The target is a bacterial nucleotidyltransferase domain-containing protein.

Target sequence: MGWSRRSFTRRRPLRKVSTLFPLRVLHPEEVDGLVEALAERCRSLPVVLLYLHGAYAKGTQGVLSDLDLAVLLEPCKGRDRHVWVDVASALEEVCGRDDVDLVLLNTAGPIITDRVVRQGRLVYAASEKDRIVFEEAAIKKALDFRFFSKVYDDALFRQLREGRFLD

Starting binder sequence: SNLTEEQKEELKKAAIKKQAQYREQIEEAKENGSPYADDLIEQYKLRLLVHVKRFKKKGINMTVEELEEEISKQ

This is the structural model for those sequences.
């Protein structure tokens, strides 16, 4: 429980830092159950790959950690923003939380894609072939980007130092 | 679940703060000449749509345009 600024302008301590509700850290067994539920939902969506990434994939989640998901849609759907919003909404419903952050891998840059592939936890793959093709392409894109990686990594490092993650 | 008015304001503020931070990253990418600034812009737009959809499900009636206006004030 905290205090609102409206409630006490002269007697009470300051409100705690604003947080999304409900604020609760998922424990590893709860994450495993969520991963299973997400994978099952993906079977009825135009999803090729789903990754969990960020703090929850690393097991370093705290009370301020977003639940970070990265989605690869079928190629013919990868440019359809309505499909994306419907898929994102469906996955959020499975999570049952307001602190879900979702990345569309079909249009993501090489830095985000590389981190998802290297540090993420695979939740769903439509086929093993689809996963292999995507991950090989991600490695190639990351190698091509190395010239600019220092500047981008410095910005990402600042985000992580502040307790936030680049999605 | 139904949110209190205070919770709705917190959800809006969190979304606005996240989008403002992402816009800062886009501006840095443009200043640095990154060939992927357009990809970041697309991700920004996709996130806006997801935030607006989430708001509607929680009883917050805010359009993409209204959310963008609030972000511009950051």

Every structure and every verdict on binding here is a computed prediction, not a measurement.

## Candidate 1: S34D and K45I

What happens when the binder takes S34D in its loop and K45I in helix 2?

Result: Predicted affinity rises, and this candidate becomes the current lead. K45 holds a positive charge near the target's positive R81, whereas I45 rests against that arginine, plausibly replacing repulsion with packing. S34 grazes the target's F145, and D34 has no stable partner here. The binder also shifts, gaining contacts with target L14, R15 and F145, so neither substitution can claim sole credit.

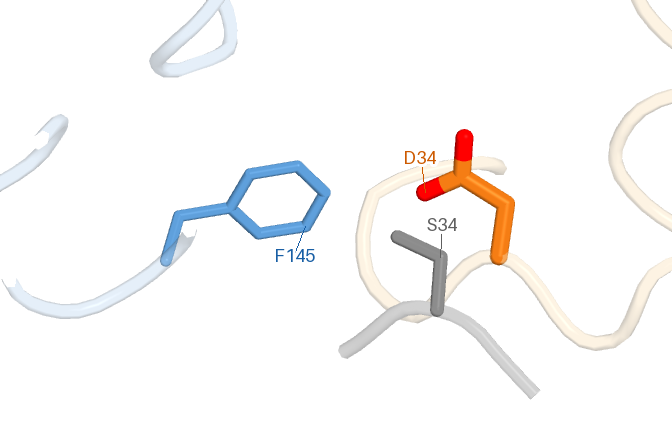
S34D near target F145, with the old side chain gray, the new one orange and target residues blue. In every panel, a dashed line is a polar contact in that particular model; the description keeps to bonds found in a majority of the models.

## Candidate 2: E10K and E42Y

How does the lead respond to E10K in helix 1 with E42Y in helix 2?

Result: The candidate scores far below the lead in the model. Y42 still touches the target's T107 but cannot form glutamate's salt bridge to R81, and K10 gives up contact with target L20. The binder's I45 and V50 also lose target R81 and W84. The broken charge pair is a likely contributor, though it is not tested alone.

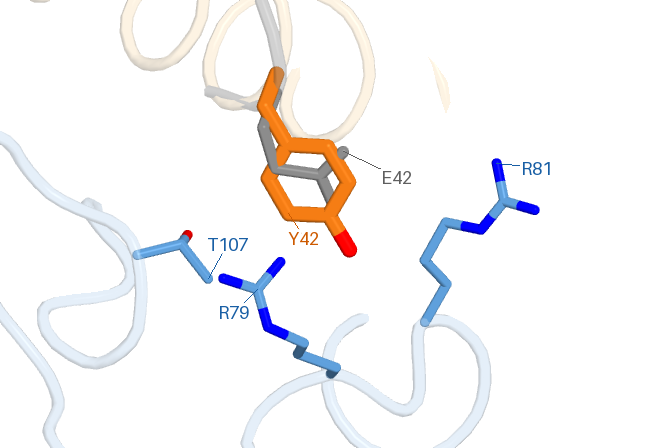
E42Y with target R79, R81 and T107.

## Candidate 3: Y36H

Does Y36H in the binder's loop make a difference?

Result: Predicted affinity is essentially unchanged, so the lead stays. Histidine lies against the target's P110 and F145 as tyrosine does, suggesting that a smaller aromatic ring can do this job.

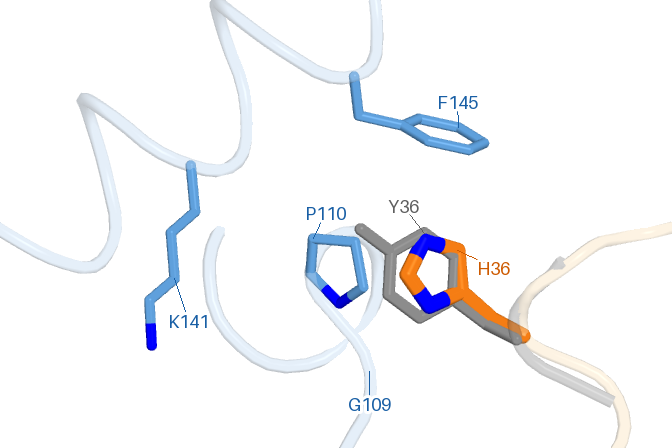
Y36H with target G109, P110, K141 and F145.

## Candidate 4: D39N

What follows from D39N in helix 2?

Result: The predicted effect is positive, and N39 joins D34 and I45 in the current lead. Aspartate only skims the target's T107, A108 and G109. Asparagine hydrogen-bonds to the T107 backbone and settles against the other two. Its neutral amide can donate a hydrogen bond, which a charged aspartate cannot, and probably suits this loop better.

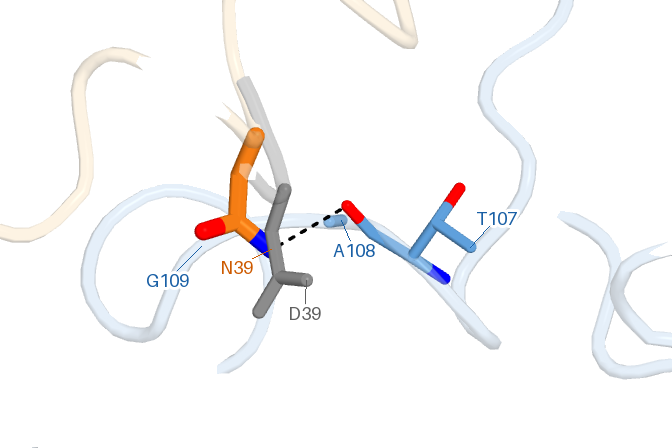
D39N with target T107, A108 and G109.

## Candidate 5: N32T

What about N32T, in helix 1?

Result: The model scores it level with the lead, and it is not kept. Both side chains merely brush the target's N-terminal residues, including W3 and S7, so there seems little to gain or lose.

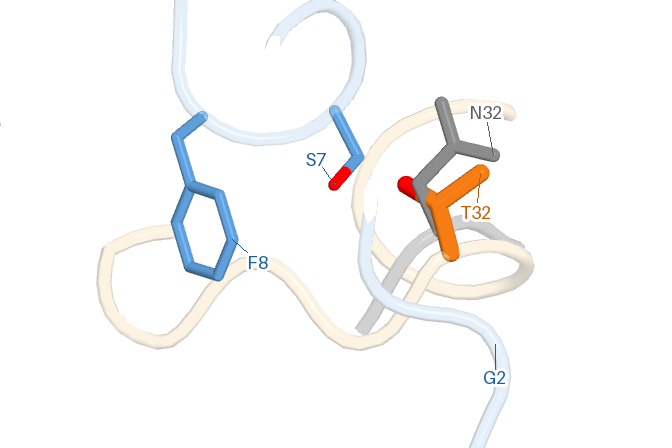
N32T with target G2, S7 and F8.

## Candidate 6: I45L

Does the model distinguish the isomers in I45L, on helix 2?

Result: Predicted binding holds steady, and I45 stays. Leucine makes much lighter contact with the target's R81 than isoleucine does. This hints that avoiding a positive charge here matters more than close packing.

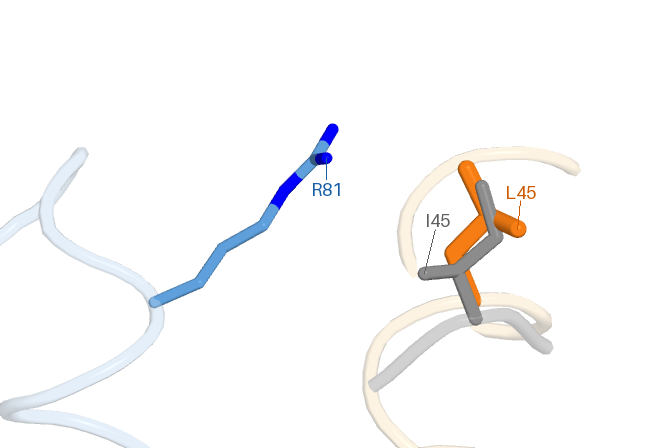
I45L beside target R81.

## Candidate 7: L40A and I45A

What do two alanines in helix 2, L40A and I45A, do?

Result: The candidate is much less likely to bind, by the model. In the lead, L40 leans on the target's R11 and I45 on its R81. With both trimmed, the binder cannot be placed reliably. Lost hydrophobic bulk may be the cause, but no new contacts can be read to test that.

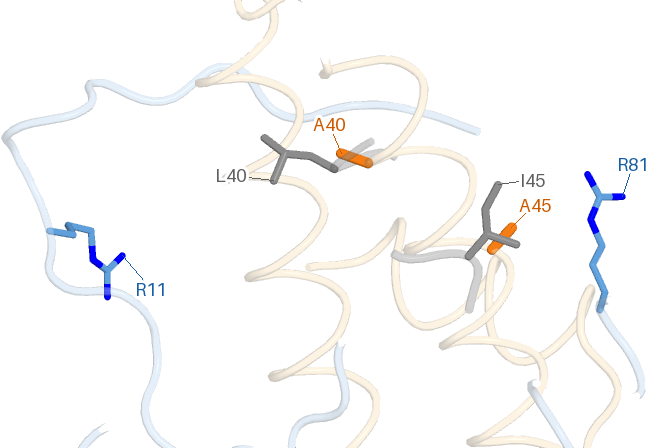
L40A and I45A with target R11 and R81.

## Candidate 8: L40N and R54Q

How do L40N and R54Q fare together in helix 2?

Result: Predicted affinity falls steeply. N40 loses leucine's contact with the target's R11. R54 forms a salt bridge with target E92, touches D98 and hydrogen-bonds to the V100 backbone, while the shorter, neutral Q54 bonds to S89 and E92 instead. New hydrogen bonds apparently do not make up for the losses, though either substitution could be responsible.

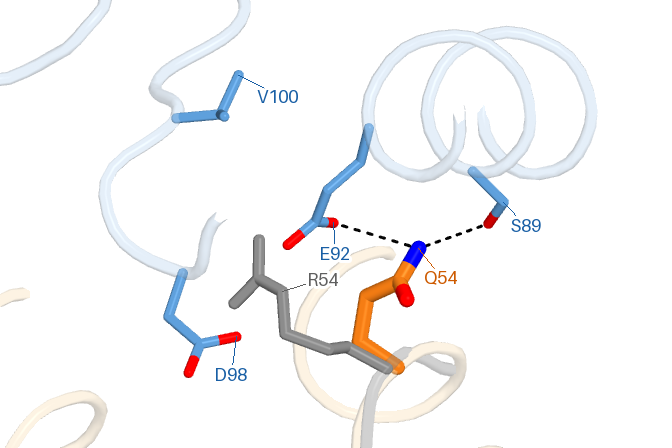
R54Q with target S89, E92, D98 and V100.

## Candidate 9: K57H

Where does K57H, further along helix 2, leave the design?

Result: The predicted effect is neutral, and K57 remains. Lysine's hydrogen bond to the target's S89 disappears and histidine finds no lasting partner, so that bond appears dispensable.

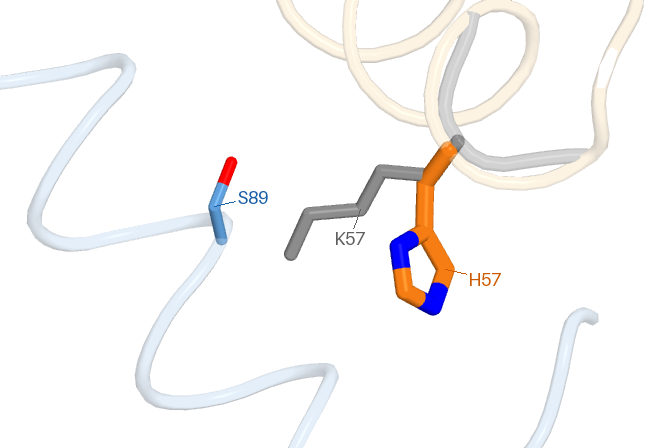
K57H near target S89.

## Candidate 10: G33L and V50Y

What comes of G33L in the loop and V50Y in helix 2?

Result: This binder is predicted to bind far worse. V50 fits against the target's W84 and A88, whereas Y50 leaves W84 and reaches E92 and L102 as well as A88. The ring may be too large for the valine's site. L33 also loses glycine's faint contact with target F8, and its share of the drop is unknown.

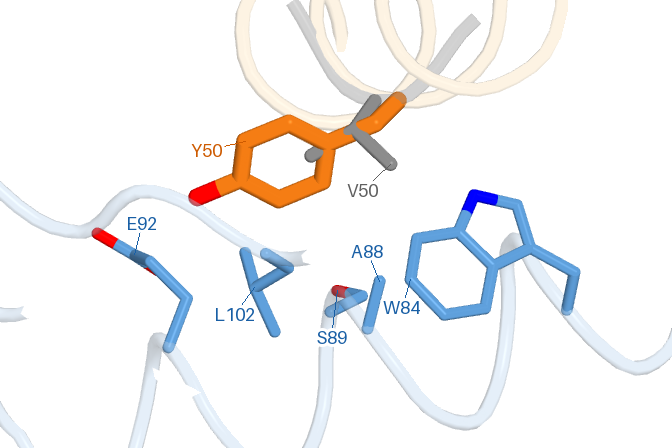
V50Y with target W84, A88, S89, E92 and L102.

## Candidate 11: L46V

How much does one carbon matter in L46V, on helix 2?

Result: The predicted effect is strongly negative. Leucine spans the target's R81, W84 and L104. Valine keeps the first two and adds V85 but no longer reaches L104, while the binder's N39 slips off target A108 and G109. Leucine's length seems necessary to fill this site, and valine is also less suited to a helix.

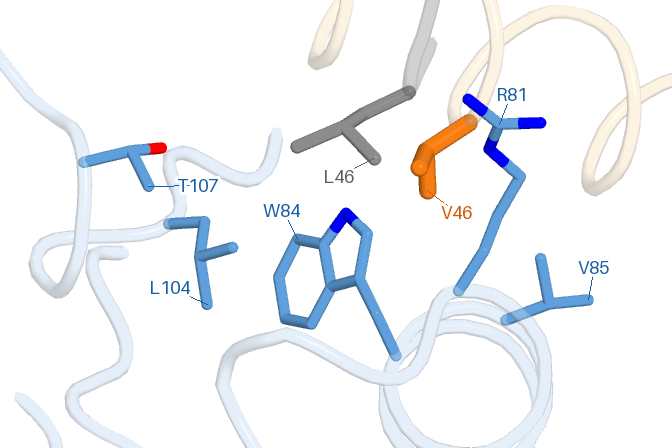
L46V with target R81, W84, V85, L104 and T107.

## Candidate 12: E24Y and L46V

And if L46V is paired with E24Y in helix 1?

Result: The modelled score is again far below the lead's. Neither residue at binder position 24 holds a target contact. The binder shifts, and V46 touches target W84 and V85 but misses both R81 and L104. Given the previous candidate, L46V is probably enough to explain the fall.

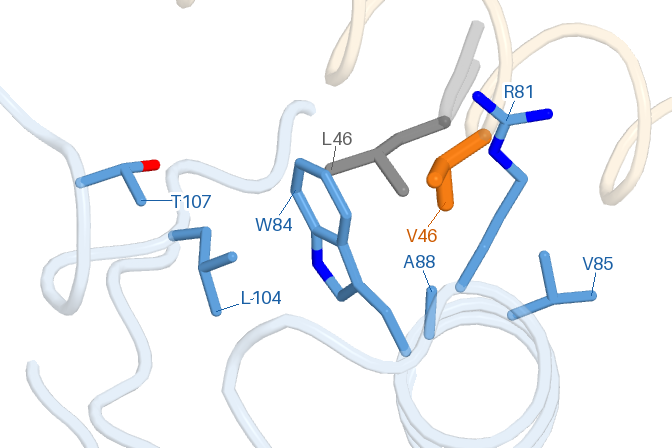
L46V with target R81, W84, V85, A88, L104 and T107.

## Candidate 13: A14R and Y36H

What does A14R in helix 1 do alongside Y36H?

Result: Predicted affinity stays about where it was, and neither is adopted. A14 only brushes the target's S18 and T19, while R14 forms a salt bridge with D66 and both touches F21 and bonds to its backbone. H36 keeps target P110 and F145. The binder shifts, however, losing contacts with target R11, L14 and R15, which may cancel the gains.

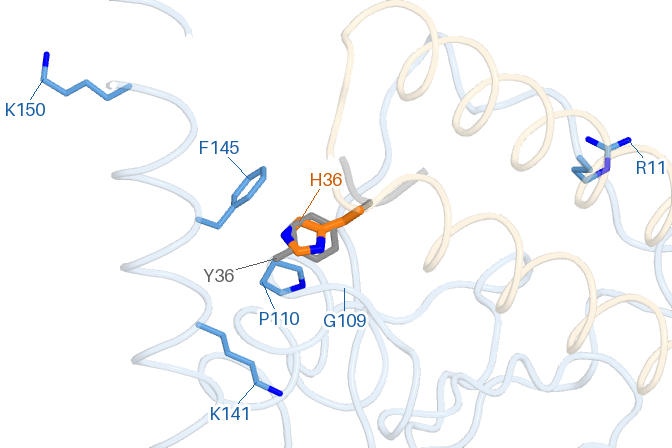
Y36H with target R11, G109, P110, K141, F145 and K150.

## Candidate 14: Y22H and N32R

How does helix 1 take Y22H and N32R?

Result: The candidate is about as likely to bind as the lead, by the model, and is set aside. H22 loses tyrosine's contact with the target's L14, and R32 leaves the target's N-terminus. Contacts with target R11 and R15 also vanish as the binder shifts, suggesting that this stretch contributes little.

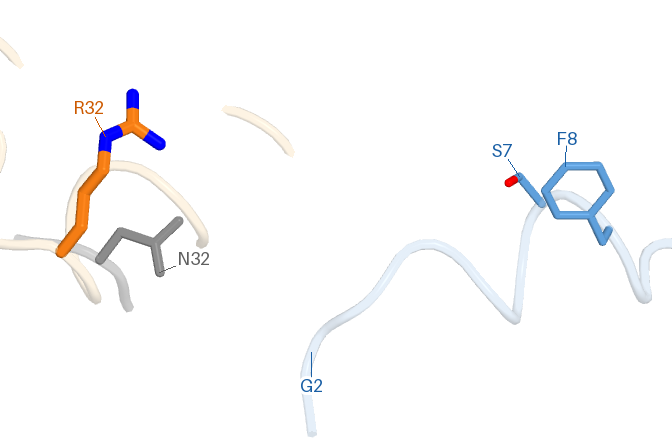
N32R with target G2, S7 and F8.

## Candidate 15: Q43I and K53V

What if helix 2 receives Q43I and K53V?

Result: Predicted affinity drops sharply. In the lead, Q43 hydrogen-bonds to the target's T107 and to the backbone of L104 and T107, which an isoleucine side chain cannot do. K53 lies along target V85 and S89. The model finds no dependable placement for the new binder, so the lost hydrogen bonds are only a plausible explanation.

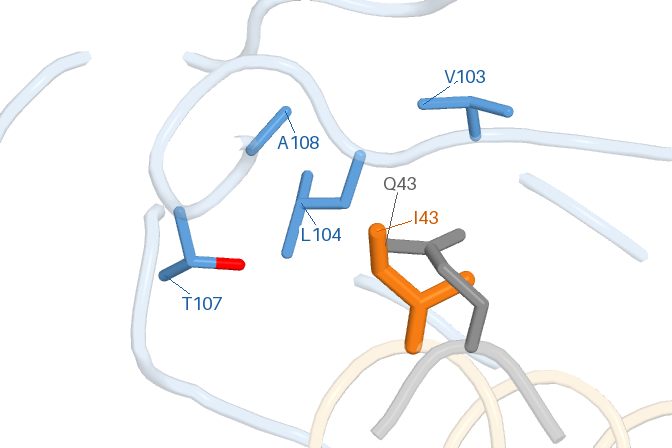
Q43I with target V103, L104, T107 and A108.

## Candidate 16: R47Q and R54K

What is the effect of R47Q and R54K in helix 2?

Result: The binder is predicted to bind worse. Position 47 trades a salt bridge with the target's D101 for a hydrogen bond. K54 keeps its charge but hardly reaches target E92 and D98, loses the V100 backbone bond, and sits in a shifted binder. Arginine's reach and broad charged group may matter at either position.

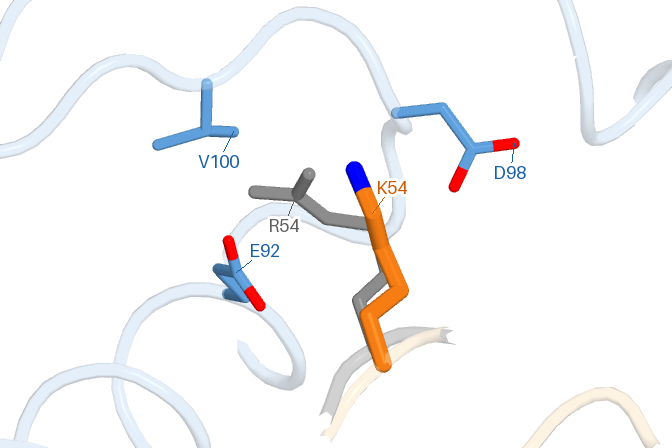
R54K with target E92, D98 and V100.

## What this target wants

The best design overall is candidate 4, which carries S34D, K45I and D39N and is predicted, with a confidently modelled interface, to bind better than the start.

Final binder sequence: SNLTEEQKEELKKAAIKKQAQYREQIEEAKENGDPYADNLIEQYILRLLVHVKRFKKKGINMTVEELEEEISKQ

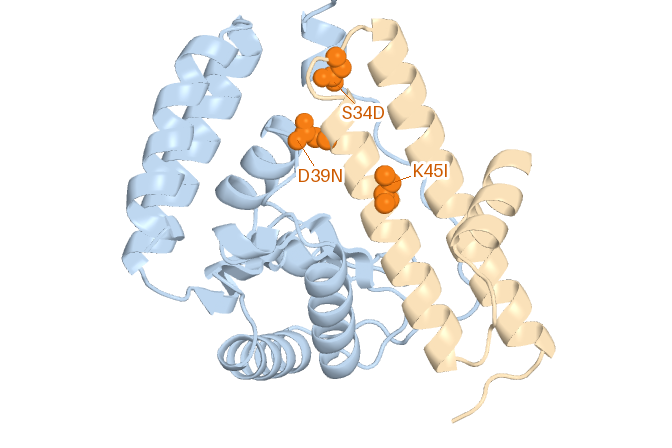
The final complex, with the target pale blue, the binder pale orange and the changed side chains as orange spheres.

The predictions favor an interface carried by the binder's helix 2. Single substitutions give the clearest guidance: leucine rather than valine at 46, against target W84 and L104, and asparagine rather than aspartate at 39, against the target's T107 loop.

Paired substitutions give more tentative support to a compact valine at 50, a hydrogen-bonding glutamine at 43, and arginines at 47 and 54 facing target D101 and E92. Near target R81, the model favors glutamate at 42 and isoleucine or leucine at 45. Binder L40 and K53 are safest retained, since they change only in pairs predicted to bind far worse. Positions 32 and 57 tolerate the changes tried, and 36 accepts tyrosine or histidine.

The predictions argue against placing a positive charge beside target R81, shrinking or overfilling the hydrophobic contacts around its W84, and giving up helix 2's salt bridges to its R81, E92 and D101.